Biochemist: The surface in question belongs to a hemerythrin domain-containing protein from Ferrovibrio sp. The binder covers a lysine-rich stretch of one helix, a mixed-charge stretch of another, and the loop at the N-terminus.
Target: MPHVTEKLHQDHEKVEKMFKKLLQTKDDDASTRQKLCQQIATELRAHMEFEEKVFYPALRQAGDGAGEKVRHSVHEHNEAKQLLDQLISCDPKSEEFLDIAGQLQEAVEHHVREEEDSIFDLAQEKLEDGDAEQMAMRHDTMAREYKQQHAAR
Starting binder, 65 residues: SEELRAMRIEYRAETITQIAITEAKLQAVISSGGDSADDKDEIEDLQDELAGLLRALAWVSAKLQ

The two are predicted to dock like this:
């Protein structure tokens, strides 16, 4: 079974691919921009919700030194959420759209790099194998439920 | 433990359901033409998702042996 950090890494790769596609669009690709923006929003929000409700609390309980790293990551999540809200509200035809998308991509990339360089190592060291497996399964369930909530209408 | 086994059983059932949904989406895109650049991107994304689900199913099924 993949460790929970492998599931989170897969989330990061998926969002990175979506950003690459988004940043290659032109202003006459408004429907593509809207579709990718919605996909990024769903993936990123599901990912952050799992981390904040399941993964980060488990890290805080598992080991000394996790608290500062988790607080910093949550701060980066809040910055990403603000940029994501701006992107979703932005007209996909506007001159500002790719600038906001680029700022969001940079914030997410910075967060991902710090998380994979530090928090994932701590998680692999401190989480018991059974807990990491349970969290990996819970990750997939929560992501699926989140996507169903936002796809249904 | 018994709790972990129960979680694995539920996860296997959810994974099987998601495989069926993903296969149906893939078939729908192919049946509607499947030739545009957007369709080819969607087919690739669905194939990647399906491959991940099949790996998850194989793993959890082995754990339940």
């Amino acid at each position: 079974m993949p460790h929970v950090t492998e599931k989170l890494h897969q989330d990061h790769e998926k969002v990175e691919k979506m950003f690459k596609k988004l940043l290659q669009t032109k202003d006459d690709d408004a429907s593509t921009r809207q579709k990718l923006c919605q996909q990024i929003a769903t993936e990123l929000r599901a990912h952050m919700e799992f981390e904040e409700k399941v993964f980060y609390p488990a890290l805080r309980q598992a080991g000394d030194g996790a608290g500062e790293k988790v607080r910093h990551s949550v701060h980066e999540h809040n910055e990403a959420k603000q940029l994501l809200d701006q992107l979703i509200s932005c007209d996909p035809k506007s001159e500002e759209f790719l600038d906001i998308a680029g700022q969001l991509q940079e914030a997410v990339e910075h967060h991902v790099r710090e998380e994979e360089d530090s928090i994932f190592d701590l998680a692999q060291e401190k989480l018991e194998d059974g807990d990491a497996e349970q969290m990996a399964m819970r990750h997939d369930t929560m992501a699926r439920e989140y996507k169903q909530q936002h796809a249904a209408r | 433990s018994e709790e972990l086994r129960a979680m694995r059983i539920e996860y296997r059932a959810e994974t099987i359901t998601q495989i069926a949904i993903t296969e149906a989406k893939l078939q729908a895109v192919i049946s509607s033409g499947g030739d545009s650049a957007d369709d080819k991107d969607e087919i690739e994304d669905l194939q990647d998702e399906l491959a991940g689900l099949l790996r998850a199913l194989a793993w959890v099924s082995a754990k339940l042996q």
What does the binder place there?

Structural biologist: Helix 1 of the binder runs along the target's E133 to R144, with L4, M7, R8, Y11, E14 and Q18 making the contacts. From helix 2, D45 pairs with the target's K21, and W59 covers M1 and E133. Bear in mind that every structure and every binding outcome we discuss is computed; none has been measured.

Biochemist: The first candidate combines L4T, R8D and W59M. L4 rests on the target's Q134, R8 forms a salt bridge with E133 and touches M137, and W59 covers M1 and E133. Can I order it without worrying about losing binding?

Structural biologist: No, binding likely drops, and by a lot. The model settles on no reliable pose, so there are no new contacts to read. One likely factor is R8D, which puts a negative charge where the binder had faced the target's acidic E133. The starting design remains the incumbent.

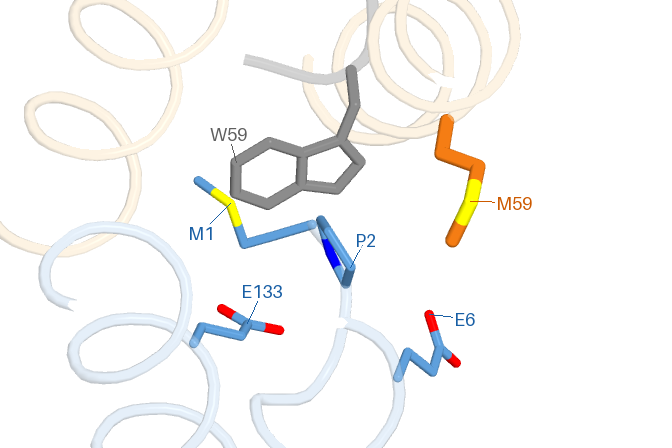
Close-up of W59M near the target's M1, P2, E6 and E133, with the old side chain in gray, the new one in orange and the target in blue. Only one of the repeated predictions is pictured each time, with dashes for its possible hydrogen bonds; the description keeps to bonds found in a majority of the models.

Biochemist: Next, R8K, L53A and A56D. R8 has the contacts just described, while L53 and A56 have no steady ones. Would this set help or hurt the interaction with the target?

Structural biologist: Help, and the predicted gain is large. K8 keeps M137 but loses the salt bridge with E133. D56 gains one with the target's K7, though it also sits near the acidic D140. The new opposite-charge pair probably contributes, but the three edits aren't separated. All three carry forward in the new incumbent.

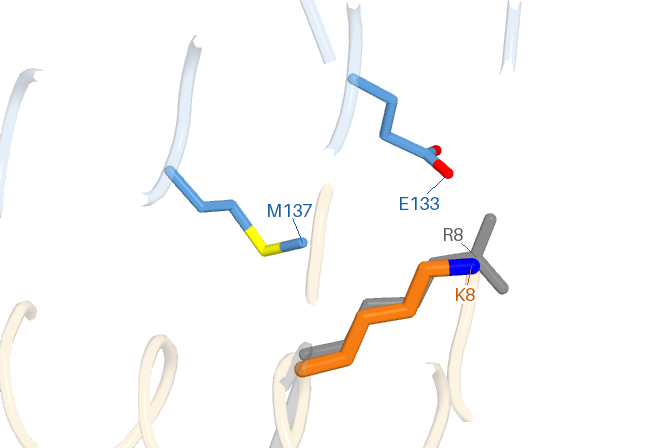
Close-up of R8K beside the target's E133 and M137.

Biochemist: Now K8R with K25R. K8 touches the target's M137, and K25 touches nothing steadily. How would you describe the impact on binding?

Structural biologist: Negligible, most likely. R8 regains the salt bridge with the target's E133 and keeps M137, while R25 still makes no steady contact. Both edits preserve positive charge, which may be why little changes. The incumbent stays.

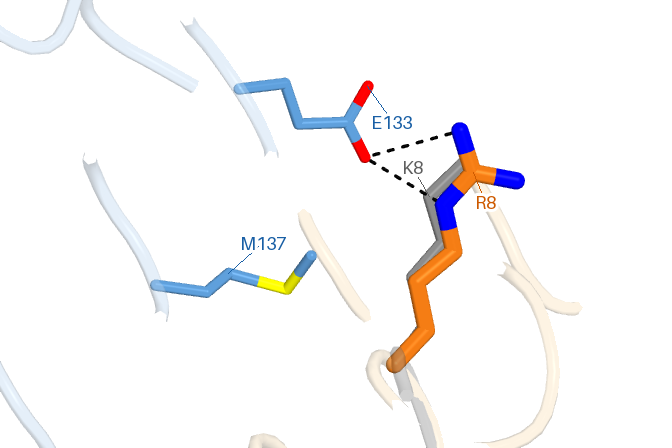
Close-up of K8R beside the target's E133 and M137.

Biochemist: K25F and R55K, then. K25 is free of steady contacts, and R55 forms a salt bridge with the target's E6. Is binding gained or reduced?

Structural biologist: Neither; it's predicted to be unchanged. F25 finds the target's R153, while K55 loses E6. The pairing with E6 seems to matter little here, unless F25 is compensating. The incumbent stays.

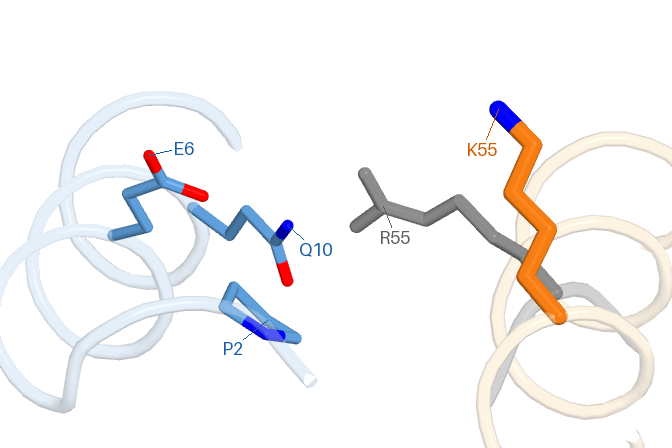
Close-up of R55K near the target's P2, E6 and Q10.

Biochemist: The next candidate has E44D, D45Q and D56A. E44 only grazes the target's K17, D45 forms salt bridges with K17 and K21, and D56 pairs with K7. Can I order this one and keep my binding?

Structural biologist: No, binding likely drops. None of the three new residues holds a steady target contact, although the binder's E49 picks up a salt bridge with K14. Removing two acids that face lysines is the probable cost, but the set can't say which matters more. The incumbent stays.

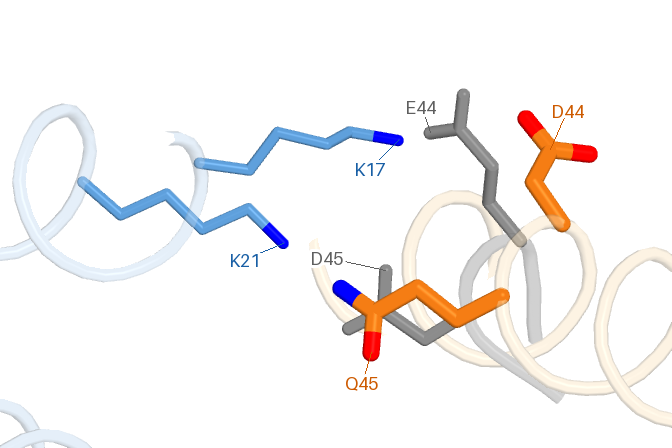
Close-up of D45Q and E44D near the target's K17 and K21.

Biochemist: Consider Y11I, E14Q and K25Y. Y11 sits against the target's M137 and D140 and hydrogen-bonds to D140. E14 hydrogen-bonds to T141, and K25 has no steady contact. Help or hurt?

Structural biologist: Hurt, with a large predicted loss and no dependable pose. Isoleucine has neither an aromatic ring nor a hydroxyl, so it can't replace what Y11 offers D140. That is a plausible cause, not an isolated one. The incumbent stays.

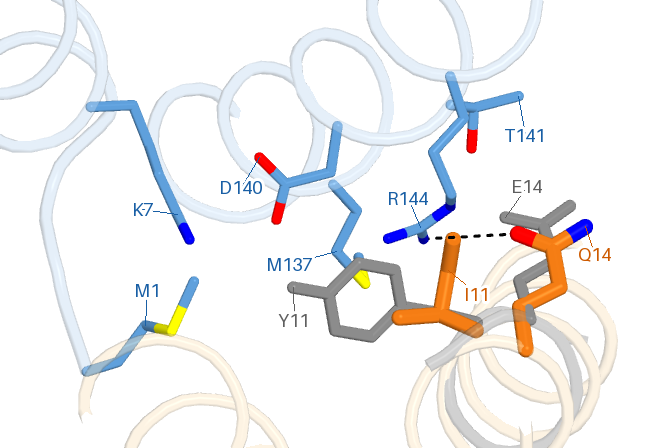
Close-up of Y11I and E14Q near the target's M1, K7, M137, D140, T141 and R144.

Biochemist: What about L4Q, E14N and T15E? L4 lightly touches the target's Q134 and M137, E14 hydrogen-bonds to T141, and T15 brushes R144. How would you describe the impact?

Structural biologist: Negative, most likely. Q4 loses steady contact, and N14 only grazes T141 and R144. E15 gains a salt bridge with R144 but lies close to D140, and that like-charge proximity may offset the gain. The incumbent stays.

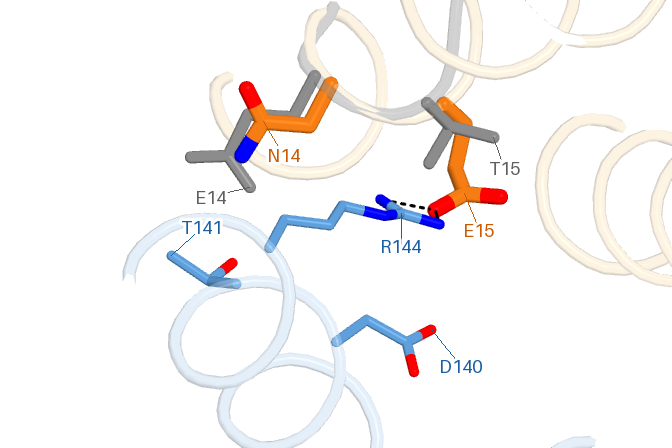
Close-up of E14N and T15E near the target's D140, T141 and R144.

Biochemist: E14N again, this time with W59Y. E14 hydrogen-bonds to the target's T141, and W59 covers M1 and E133. Is binding gained or reduced?

Structural biologist: Gained, by prediction. N14 now rests on T141 and hydrogen-bonds to R144. Y59 keeps M1 and E133 and adds a hydrogen bond to E133. Tyrosine's hydroxyl gives it polar reach while the ring stays, a likely advantage, though the credit is shared. Both edits carry forward in the new incumbent.

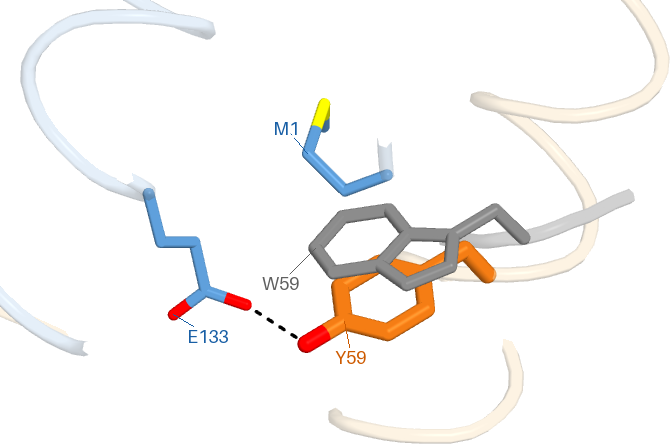
Close-up of W59Y beside the target's M1 and E133.

Biochemist: Then Q18E, I30L and E42D. Q18 lies against the target's R144; I30 and E42 have no steady contacts. Can I order it safely?

Structural biologist: No, binding likely drops. E18 still lies against R144, L30 touches nothing steadily, and D42 just reaches K21. An acid near an arginine sounds favorable, so the contacts don't explain this result. The incumbent stays.

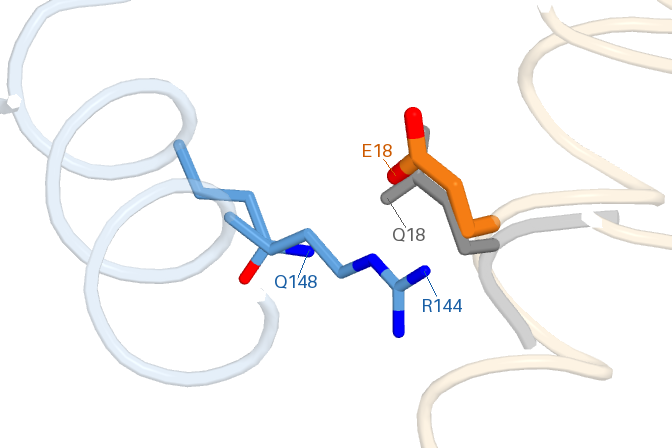
Close-up of Q18E near the target's R144 and Q148.

Biochemist: Now K8R, Q18Y and G52R. K8 touches the target's M137, Q18 lies against R144, and G52 has no steady contact. Help or hurt?

Structural biologist: Help, the model predicts. R8 pairs with E133 and keeps M137, Y18 stays on R144, and R52 lightly touches Q10. The binder's D41 loses a salt bridge with K17. Y18 may offer R144 a broader surface, but no single edit can claim the gain. All three carry forward in the new incumbent.

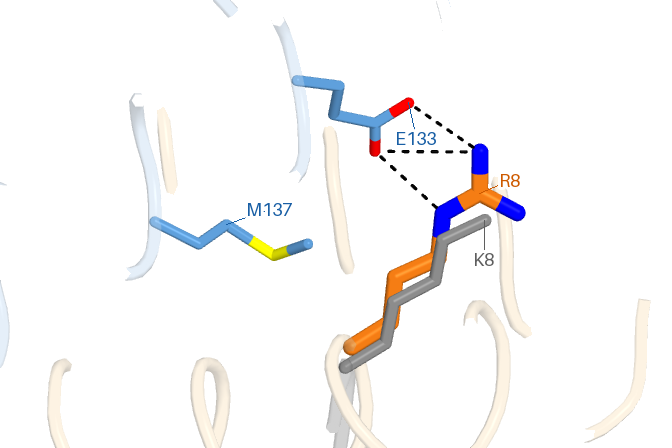
Close-up of K8R beside the target's E133 and M137.

Biochemist: Two tryptophans next, R8W and D45W. R8 holds the target's E133 and M137, and D45 forms a salt bridge with K17. What is the impact?

Structural biologist: Negative, most likely. W8 keeps M137 but loses E133, and W45 lies against K14, M18 and E43 without the K17 salt bridge. Both edits trade charge for bulk, which probably suits this charged surface poorly. The incumbent stays.

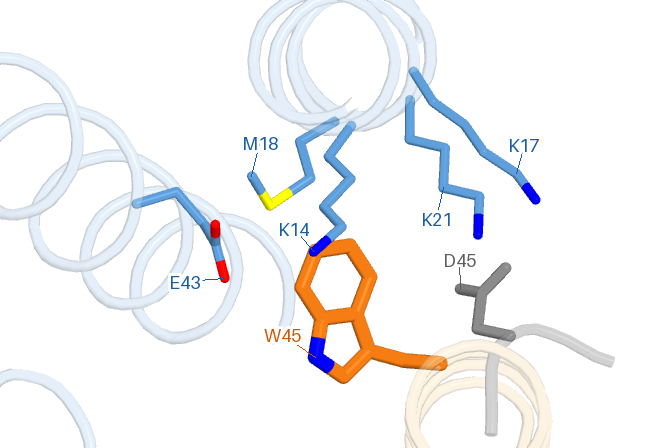
Close-up of D45W near the target's K14, K17, M18, K21 and E43.

Biochemist: Y11H, Y18F and D45E. Y11 now contacts the target's M1, M137, D140 and T141 and hydrogen-bonds to D140; Y18 lies against R144; D45 pairs with K17. Gained or reduced?

Structural biologist: Reduced, with a large predicted drop. F18 keeps R144 and E45 keeps K17. H11 keeps M1, M137 and D140 by touch but loses T141 and the hydrogen bond. That makes position 11 the leading suspect, without proving it. The incumbent stays.

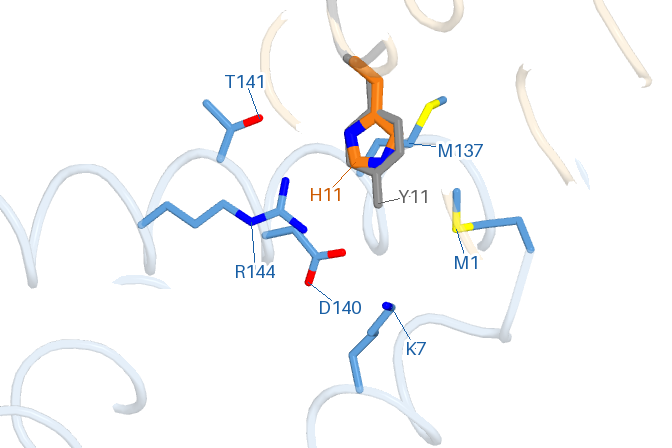
Close-up of Y11H near the target's M1, K7, M137, D140, T141 and R144.

Biochemist: D45Q, A53Q and Y59N. D45 pairs with the target's K17, A53 grazes R144, and Y59 covers M1 and E133 with a hydrogen bond to E133. Can I order it without losing binding?

Structural biologist: No, a large drop is expected. Q45 hydrogen-bonds to the target's Q39 instead, Q53 has no steady contact, and N59 only brushes M1 and P2. Losing the ring at 59 and the charge at 45 likely both cost something. The incumbent stays.

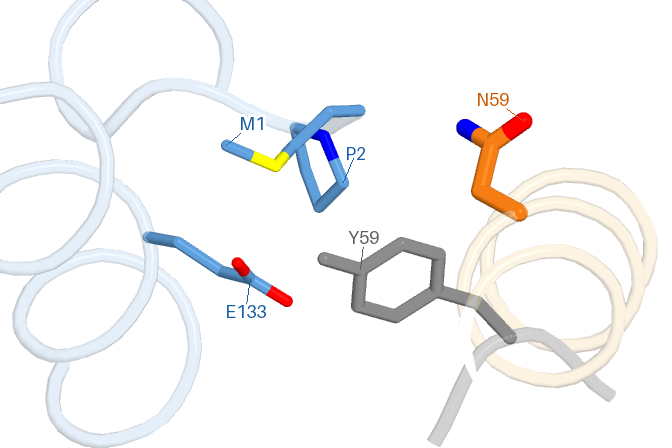
Close-up of Y59N near the target's M1, P2 and E133.

Biochemist: L4I, R8N and R52E. L4 rests on the target's Q134, R8 holds E133 and M137, and R52 lightly touches Q10. Help or hurt?

Structural biologist: Hurt, by prediction. I4 only skims Q134, and N8 hydrogen-bonds to Q134 but gives up E133 and M137. E52 gains a salt bridge with K7, which evidently doesn't make up the difference. The neutral, shorter N8 may be part of the cost. The incumbent stays.

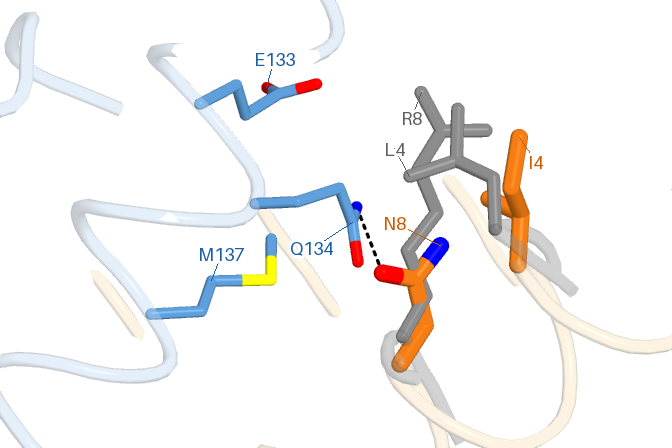
Close-up of R8N and L4I near the target's E133, Q134 and M137.

Biochemist: Y18E, D35L and D56S. Y18 lies against the target's R144, D35 sits in a loop without steady contacts, and D56 touches M1 and pairs with K7. How would you describe the impact?

Structural biologist: Strongly negative, most likely. E18 loses R144, L35 still touches nothing steadily, and S56 keeps only a hydrogen bond to K7. Serine has no charge to offer that lysine, a probable part of the loss. The incumbent stays.

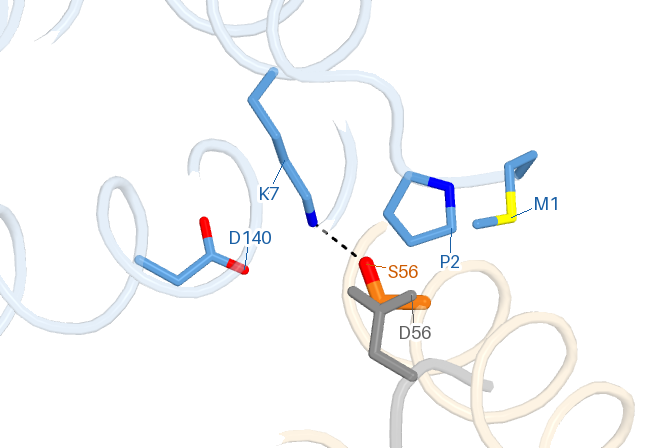
Close-up of D56S near the target's M1, P2, K7 and D140.

Biochemist: A6Q, R8Y and S32G. R8 holds the target's E133 and M137; A6 and S32 have no steady contacts. Is binding gained or reduced?

Structural biologist: Neither; the prediction is essentially level. Y8 rests on E133 and M137 and hydrogen-bonds to E133, while Q6 and G32 stay without steady contact. Tyrosine appears able to serve both neighbors without a positive charge. The incumbent stays.

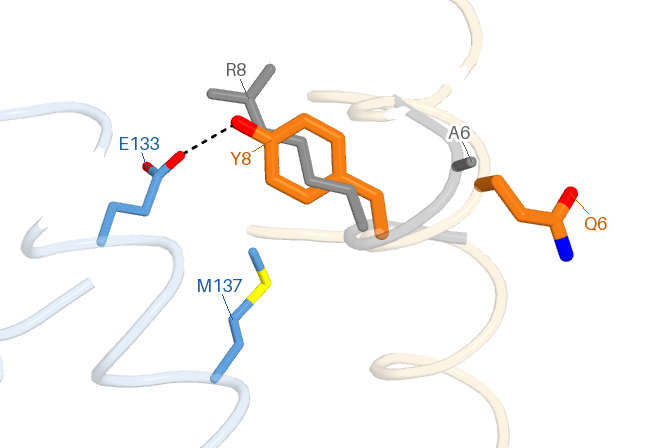
Close-up of R8Y and A6Q near the target's E133 and M137.

Biochemist: And Y11Q with Y59F? Y11 contacts the target's M1, M137, D140 and T141 and hydrogen-bonds to D140. Y59 covers M1 and E133 and hydrogen-bonds to E133. Can I order that pair?

Structural biologist: No, binding likely falls sharply. Q11 keeps M1, M137 and the hydrogen bond to D140 but loses T141. F59 keeps only M1. Q11 lacks the ring and F59 the hydroxyl, so either could be costly. The incumbent stays.

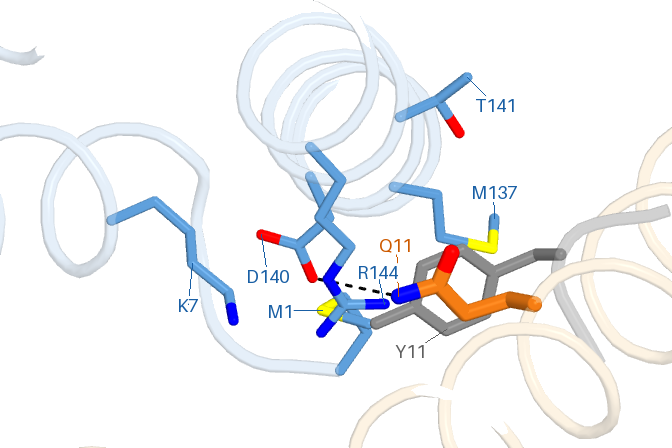
Close-up of Y11Q near the target's M1, K7, M137, D140, T141 and R144.

Biochemist: So which design finishes best?

Structural biologist: The one carrying E14N, Q18Y, G52R, L53A, A56D and W59Y relative to the start, with arginine back at position 8. Its predicted binding is far better than the starting design's.
Final binder: SEELRAMRIEYRANTITYIAITEAKLQAVISSGGDSADDKDEIEDLQDELARALRDLAYVSAKLQ

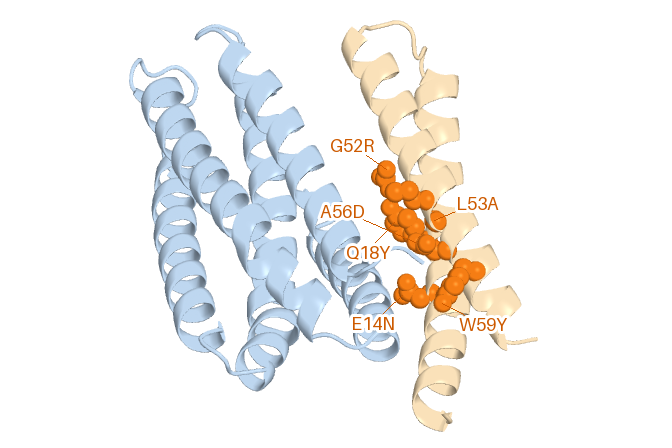
The whole final complex, with the target in pale blue, the binder in pale orange and the side chains that differ from the start as orange spheres.

Biochemist: What does this target want from a binder?

Structural biologist: The predictions favor tyrosine at 11, against the target's M137, D140 and T141: isoleucine, histidine and glutamine all appear in candidates with large losses, though never alone. At 59 they favor an aromatic that also reaches E133. Tyrosine does both, while methionine, asparagine and phenylalanine all sit in losing sets.

Facing the lysines, keep aspartate at 45 for K17 or K21 and at 56 for K7; neutral replacements come with losses. At 8, arginine, lysine and tyrosine all look workable beside E133 and M137, while aspartate, asparagine and tryptophan appear in weaker sets. Keep leucine at 4, and favor tyrosine at 18 over glutamate against R144. Asparagine at 14 looks usable, but its results depend on its partners.

Avoid acids near E133 and D140 unless they also gain a lysine, as D56 does. And don't count contacts alone: several candidates gain salt bridges and are still predicted to bind less well.